# Designing a minibinder for an integrase DNA-binding domain

How can a helical binder settle onto a surface that is crowded with positive charge in one place and offers little more than backbone in the next? This site poses that problem: strands rich in arginine lie beside loops containing glycine, alanine, threonine and glutamate. The target is an integrase DNA-binding domain-containing protein from Alphaproteobacteria, and the sequence used may be just one domain of it.

Target sequence: MAQAKLTKRTLDALTAPETGQTFVWDTEIKGFGVRIGAAGTKTFVIQYMNTEGRIRRVKLGRFGVLTVDQARDLAKIKLGAVASGEDPAEDARRARNEMNVSELCEW

Starting binder, 68 residues: SDEEELRRLLRKIRLDTISYERAIRAAEAAGGDAEVPQQDVEDLAEDLRELAAQRERTLRRMRRKAAQ

Every structure here, and every gain, loss or tie, is computed rather than measured.

The binder's first helix meets the target loop around Glu18, Thr19 and Gly20. Its second helix presents acidic side chains to target Arg35, Arg56, Arg57, Lys59 and Arg62, and also reaches the loop at Ala38 and Ala39. Each step makes one change to the incumbent, the best design so far.

## Step 1: S19T

If the starting design acquires S19T, which way does binding move? Upward, the prediction says.

Binder Ser19, in the first helix, hydrogen-bonds to target Thr19, and threonine does the same. The contacts therefore do not explain the gain, though the added methyl group may help hold the hydroxyl in position. S19T is carried forward in the new incumbent.

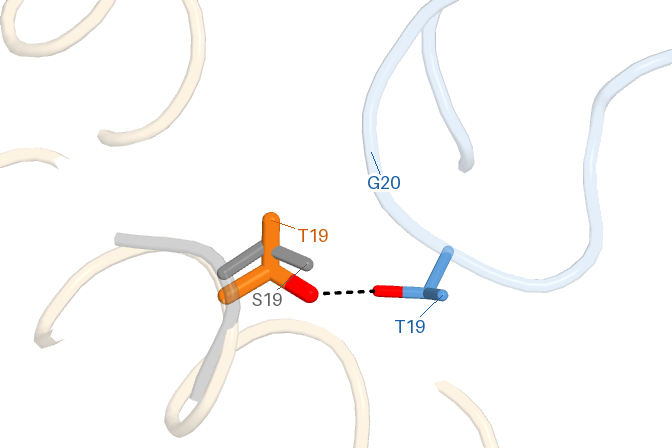
S19T beside target Thr19 and Gly20, with the old side chain in gray, the new one in orange and target residues in blue. Throughout, dashed lines are the polar contacts of just the one model drawn; a bond that most other predictions lack is treated as absent in the text.

## Step 2: E56L

Is it correct to say that E56L outperforms the incumbent? No, predicted binding is on par.

Position 56, in the binder's second helix, makes no lasting contact with the target as either glutamate or leucine. Elsewhere, binder Lys12 picks up packing against target Ala38, without evident benefit. The incumbent keeps Glu56.

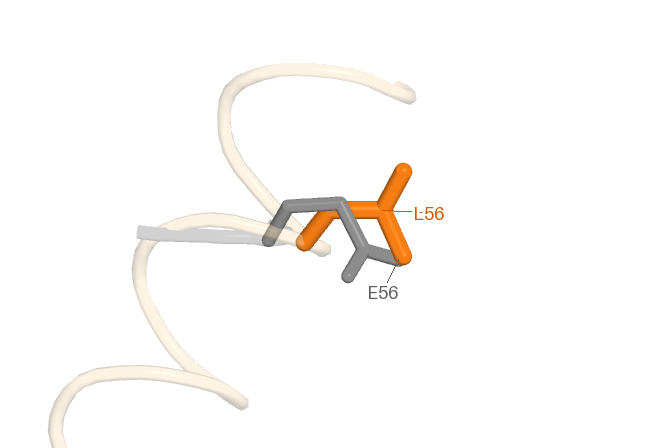
E56L, with no target residue near enough to be drawn.

## Step 3: L51K

Where does L51K stand relative to the incumbent? Far behind it in predicted binding.

Binder Leu51, in the second helix, rests against target Ala38 and Ala39. With lysine, the model cannot place the binder reliably, so there are no new contacts to read. A plausible inference is that these alanines suit a nonpolar partner and offer little to compensate a charge drawn out of water. Leu51 stays.

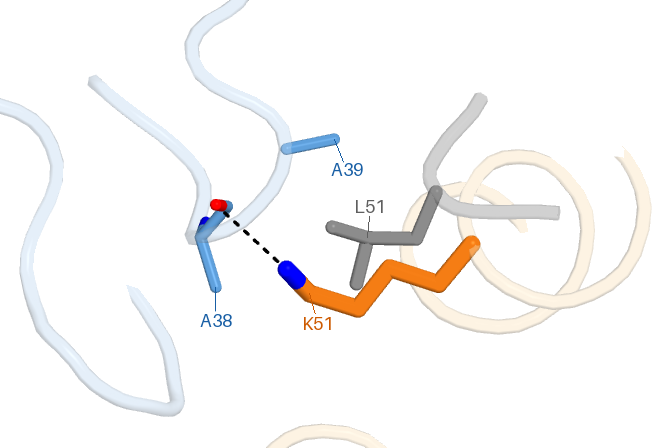
L51K with target Ala38 and Ala39.

## Step 4: E35Q

After E35Q, does binding go down? No, it is predicted to go up.

Binder Glu35, early in the second helix, forms salt bridges with target Arg56 and Arg93. Glutamine gives these up, lies against Arg56 and hydrogen-bonds to the backbone of target Arg57. The backbone of binder Asp33 also gains a hydrogen bond to Arg56.

Unlike a carboxylate, an amide can donate hydrogen bonds as well as accept them. A bond to the target's backbone may fix the helix more precisely than charge pairing with flexible, exposed arginines. E35Q joins S19T in the incumbent.

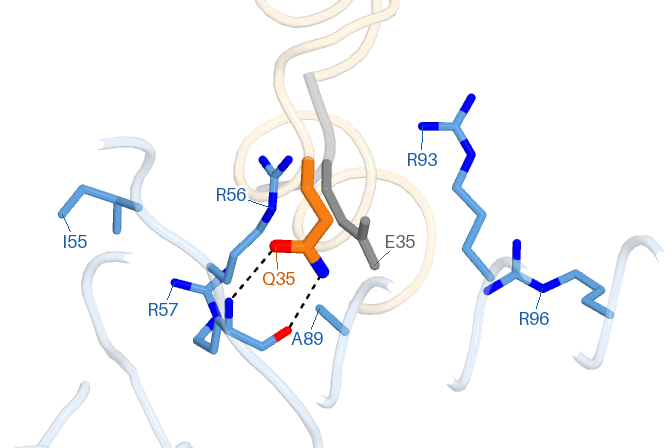
E35Q among target Ile55, Arg56, Arg57, Ala89, Arg93 and Arg96.

## Step 5: R11Y

Does R11Y retain, exceed or fall short of the incumbent's binding? It is predicted to retain it.

Binder Arg11, in the first helix, forms a salt bridge with target Glu18, whereas tyrosine packs against that residue. Binder Lys12 gains packing on target Ala38, the backbone of binder Leu15 loses its bond to target Thr19, and binder Asp33 swaps its backbone bond to target Arg56 for a salt bridge. The charge pair at position 11 appears replaceable, but the incumbent keeps Arg11.

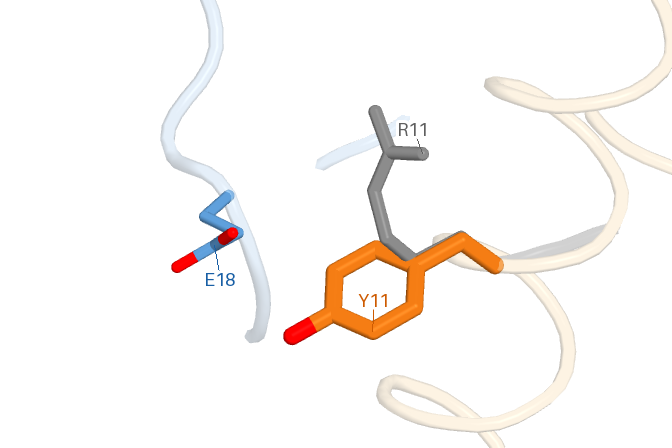
R11Y next to target Glu18.

## Step 6: K12F

Is the K12F variant a poorer binder than the incumbent? Yes, it is predicted to be much poorer.

From the first helix, binder Lys12 hydrogen-bonds to the backbone of target Pro17 and Ala38, linking separate loops. Phenylalanine has no side-chain donor and simply leans on target Glu18. Losing that link probably accounts for much of the drop, which a new salt bridge between binder Asp33 and target Arg56 does not offset. Lys12 stays.

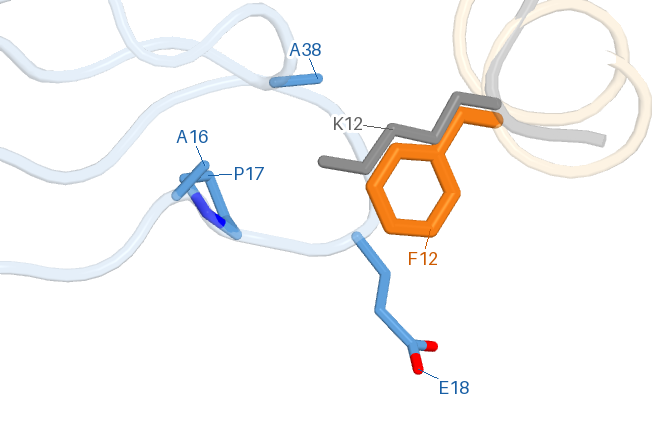
K12F with target Ala16, Pro17, Glu18 and Ala38.

## Step 7: D47E

Suppose the incumbent takes on D47E: where does binding head? Downward, according to the model.

Binder Asp47, in the second helix, pairs with target Arg35 and packs against target Gly37. Glutamate keeps both interactions and adds hydrogen bonds to the backbone of target Ala38 and Ala39, while binder Asp43 gains a salt bridge to target Arg57.

These richer contacts do not explain the decline. The longer side chain may fit this close approach only with some strain. The incumbent keeps Asp47.

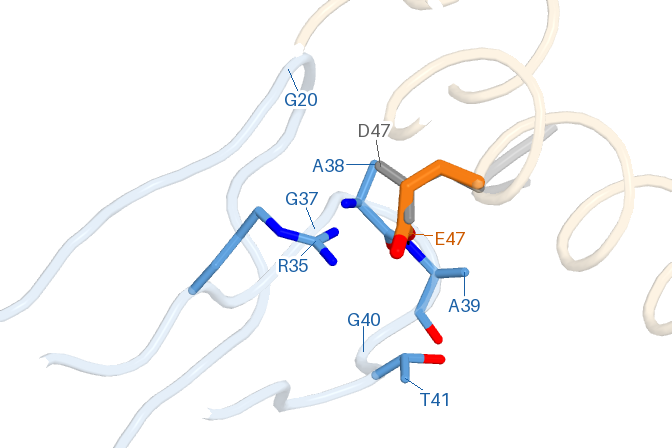
D47E near target Gly20, Arg35, Gly37, Ala38, Ala39, Gly40 and Thr41.

## Step 8: E4A

Would it be fair to say that E4A beats the incumbent? No, the two are predicted to bind about equally.

Position 4 lies near the start of the binder's first helix, where neither glutamate nor alanine touches the target consistently. Removing a charge outside the interface seems to matter little, and the change is not kept.

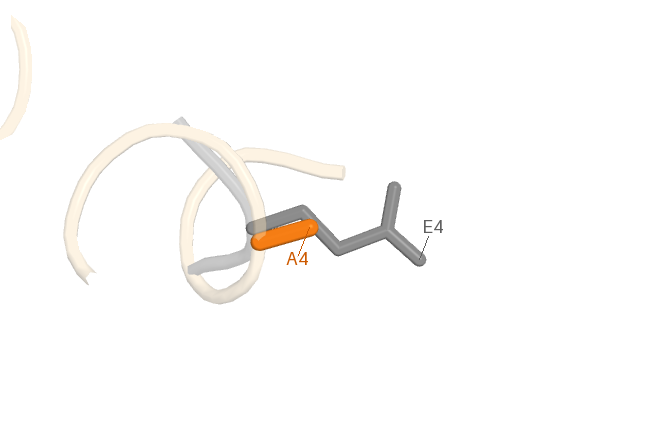
E4A, with no target residue within drawing range.

## Step 9: L44K

How does L44K place against the incumbent? Its predicted binding trails by a wide margin.

Binder Leu44, in the second helix, packs on target Gly20. Lysine finds no stable contact, and the binder adopts a different pose. Because glycine has no side chain, a nonpolar neighbor can lie directly against its backbone. Lysine probably disrupts that fit, and its charge may also be unwelcome near target Arg35. Leu44 stays.

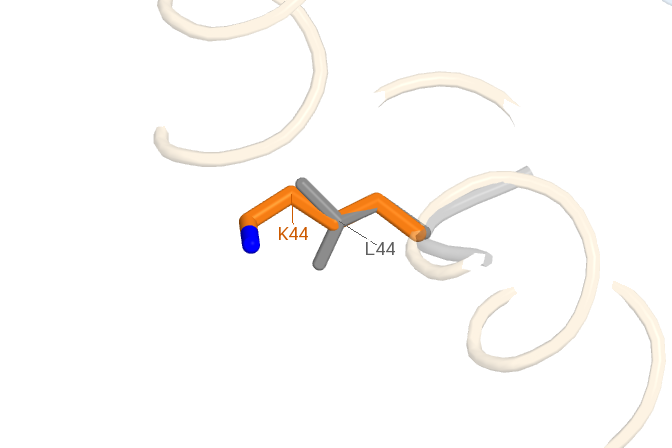
L44K, with the old binder laid onto the new pose and no target residue close enough to be drawn.

## Step 10: K12R

Does binding fall after K12R? No, it is expected to stay level.

Binder Lys12 bonds to the backbone of target Pro17 and Ala38. Arginine keeps the Ala38 bond and replaces the other with a salt bridge to target Glu18. Set beside phenylalanine, this suggests that the position needs a long, positive hydrogen-bond donor, with some freedom in its partners. The incumbent keeps lysine.

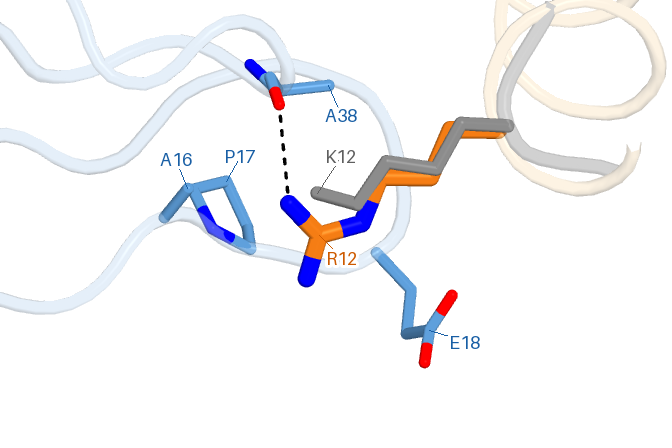
K12R with target Ala16, Pro17, Glu18 and Ala38.

## Step 11: Q35I

Does Q35I match, surpass or fall short of the incumbent? It falls short in predicted binding.

Isoleucine at binder position 35 still packs on target Arg56, but it cannot make glutamine's hydrogen bond to the backbone of target Arg57. The backbone bond from binder Asp33 to Arg56 disappears too. Glutamate and isoleucine both lack these bonds and both rank below glutamine, which supports the inference that the amide matters beyond being uncharged. Gln35 stays.

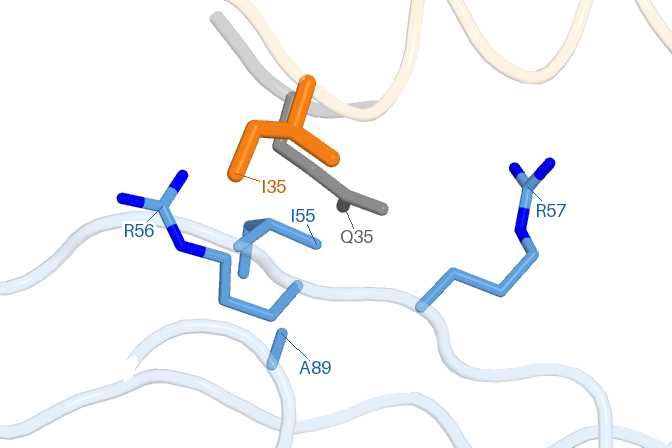
Q35I beside target Ile55, Arg56, Arg57 and Ala89.

## Step 12: K12L

Does K12L make a weaker binder than the incumbent? Yes, a weaker one by prediction.

Leucine at binder position 12 packs on target Glu18 and gives up lysine's bonds to the backbone of target Pro17 and Ala38. The backbone of binder Leu15 also loses its bond to target Thr19, and binder Asp33 trades its backbone bond to target Arg56 for a salt bridge.

Both nonpolar replacements do poorly here, consistent with a need for a charged donor. Phenylalanine's greater bulk may explain its larger penalty. Lys12 is retained.

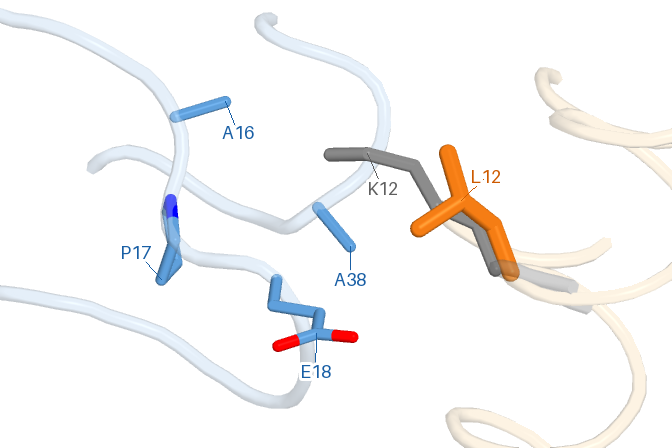
K12L with target Ala16, Pro17, Glu18 and Ala38.

## Step 13: L44F

Were the incumbent to acquire L44F, which way would binding shift? Probably neither way, as the prediction is flat.

Phenylalanine preserves binder Leu44's packing on target Gly20 and extends it to target Gln21. Taken with the lysine result, this suggests that nonpolar character matters more here than exact size. The extra contact brings no clear gain, so Leu44 remains.

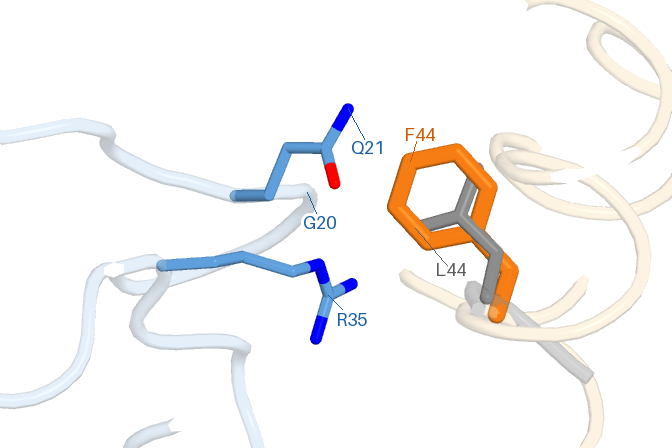
L44F against target Gly20, Gln21 and Arg35.

## Step 14: D16M

Is it true that D16M improves on the incumbent? No, its computed binding is comparable.

Binder Asp16, in the first helix, hydrogen-bonds to target Thr19 and the backbone of target Gly20. Methionine instead packs against both, and against target Ala38. Its flexible, nonpolar chain apparently makes up for the lost bonds. The incumbent keeps Asp16.

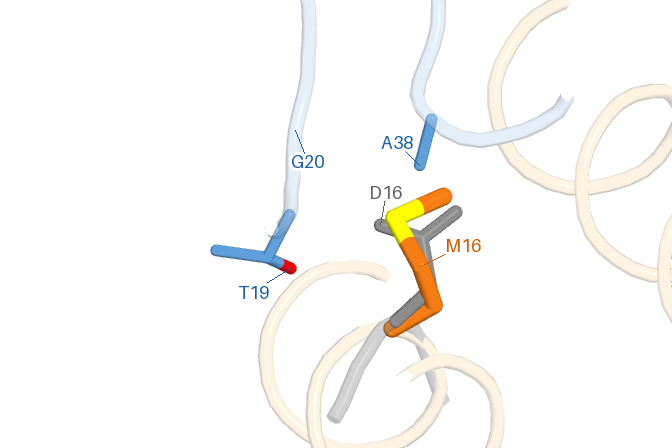
D16M with target Thr19, Gly20 and Ala38.

## Step 15: E50R

Where does E50R rank beside the incumbent? Roughly level in predicted binding.

Binder Glu50, in the second helix, packs on target Ala39. Arginine keeps that contact and hydrogen-bonds to target Thr41, but brings its positive charge close to target Arg62, which loses its salt bridge with binder Glu46. Binder Gln39 gains packing on target Arg57 and a bond to its backbone, while binder Asp33 switches from a backbone bond to a salt bridge with target Arg56. The gains and losses may simply cancel, and Glu50 stays.

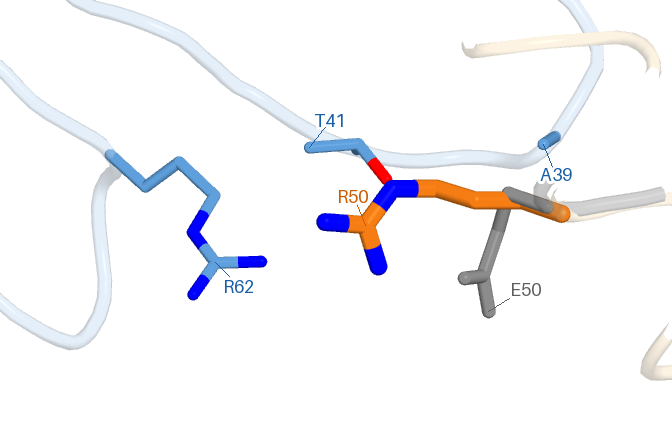
E50R near target Ala39, Thr41 and Arg62.

## Step 16: D33E

Does D33E lower binding? No, the model puts it at about the same level.

Asp33, in the loop between the binder's helices, bonds to target Arg56 through its own backbone. Glutamate makes no persistent contact. Meanwhile, binder Glu50 leaves target Ala39 for a hydrogen bond to target Thr41 and a salt bridge to target Arg62. The loop contact thus seems dispensable, or is compensated elsewhere. The incumbent keeps Asp33.

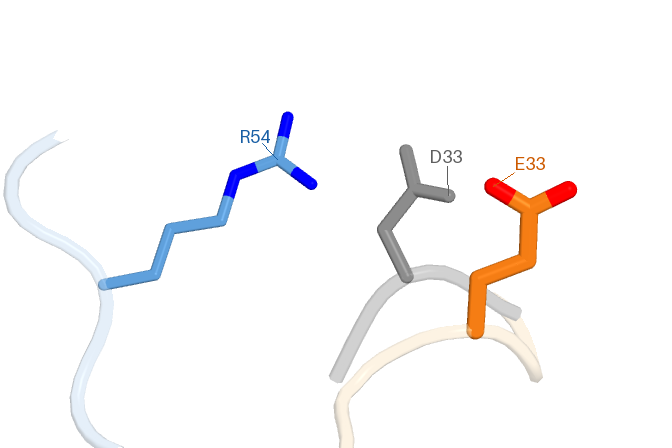
D33E with target Arg54.

## The resulting design

The best design overall carries S19T and E35Q. It is predicted to bind far better than the starting design, and its interface is modelled with confidence.

Final binder: SDEEELRRLLRKIRLDTITYERAIRAAEAAGGDAQVPQQDVEDLAEDLRELAAQRERTLRRMRRKAAQ

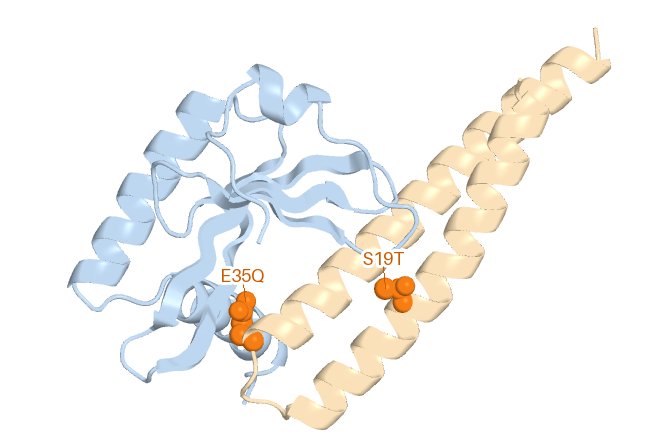
The whole final complex, with the target in pale blue, the binder in pale orange and the side chains that differ from the start as orange spheres.

## What this target wants from a binder

On the binder's first helix, the predictions favor lysine or arginine at position 12, able to bond to the backbone of target Ala38, and threonine over serine at 19. On the second helix, they favor glutamine at 35 to reach the backbone of target Arg57, and aspartate over glutamate at 47, facing target Arg35. They also favor nonpolar side chains against the target's small residues: leucine or phenylalanine at 44 over Gly20, and leucine at 51 over Ala38 and Ala39.

Binder Asp40, Asp43 and Glu46 pair with the target's basic residues, while binder Leu15 and Val36 supply packing and Gln54 a hydrogen bond. None of these is varied, so their individual worth is untested. Binder positions 4, 11, 16, 33, 50 and 56 each tolerate the one replacement tried.

The predictions argue most strongly against lysine at binder position 44 or 51 and phenylalanine at 12, and also against leucine at 12 and isoleucine at 35. Across this site, they favor well-placed bonds to the target's backbone and close nonpolar packing over simply adding contacts or negative charge.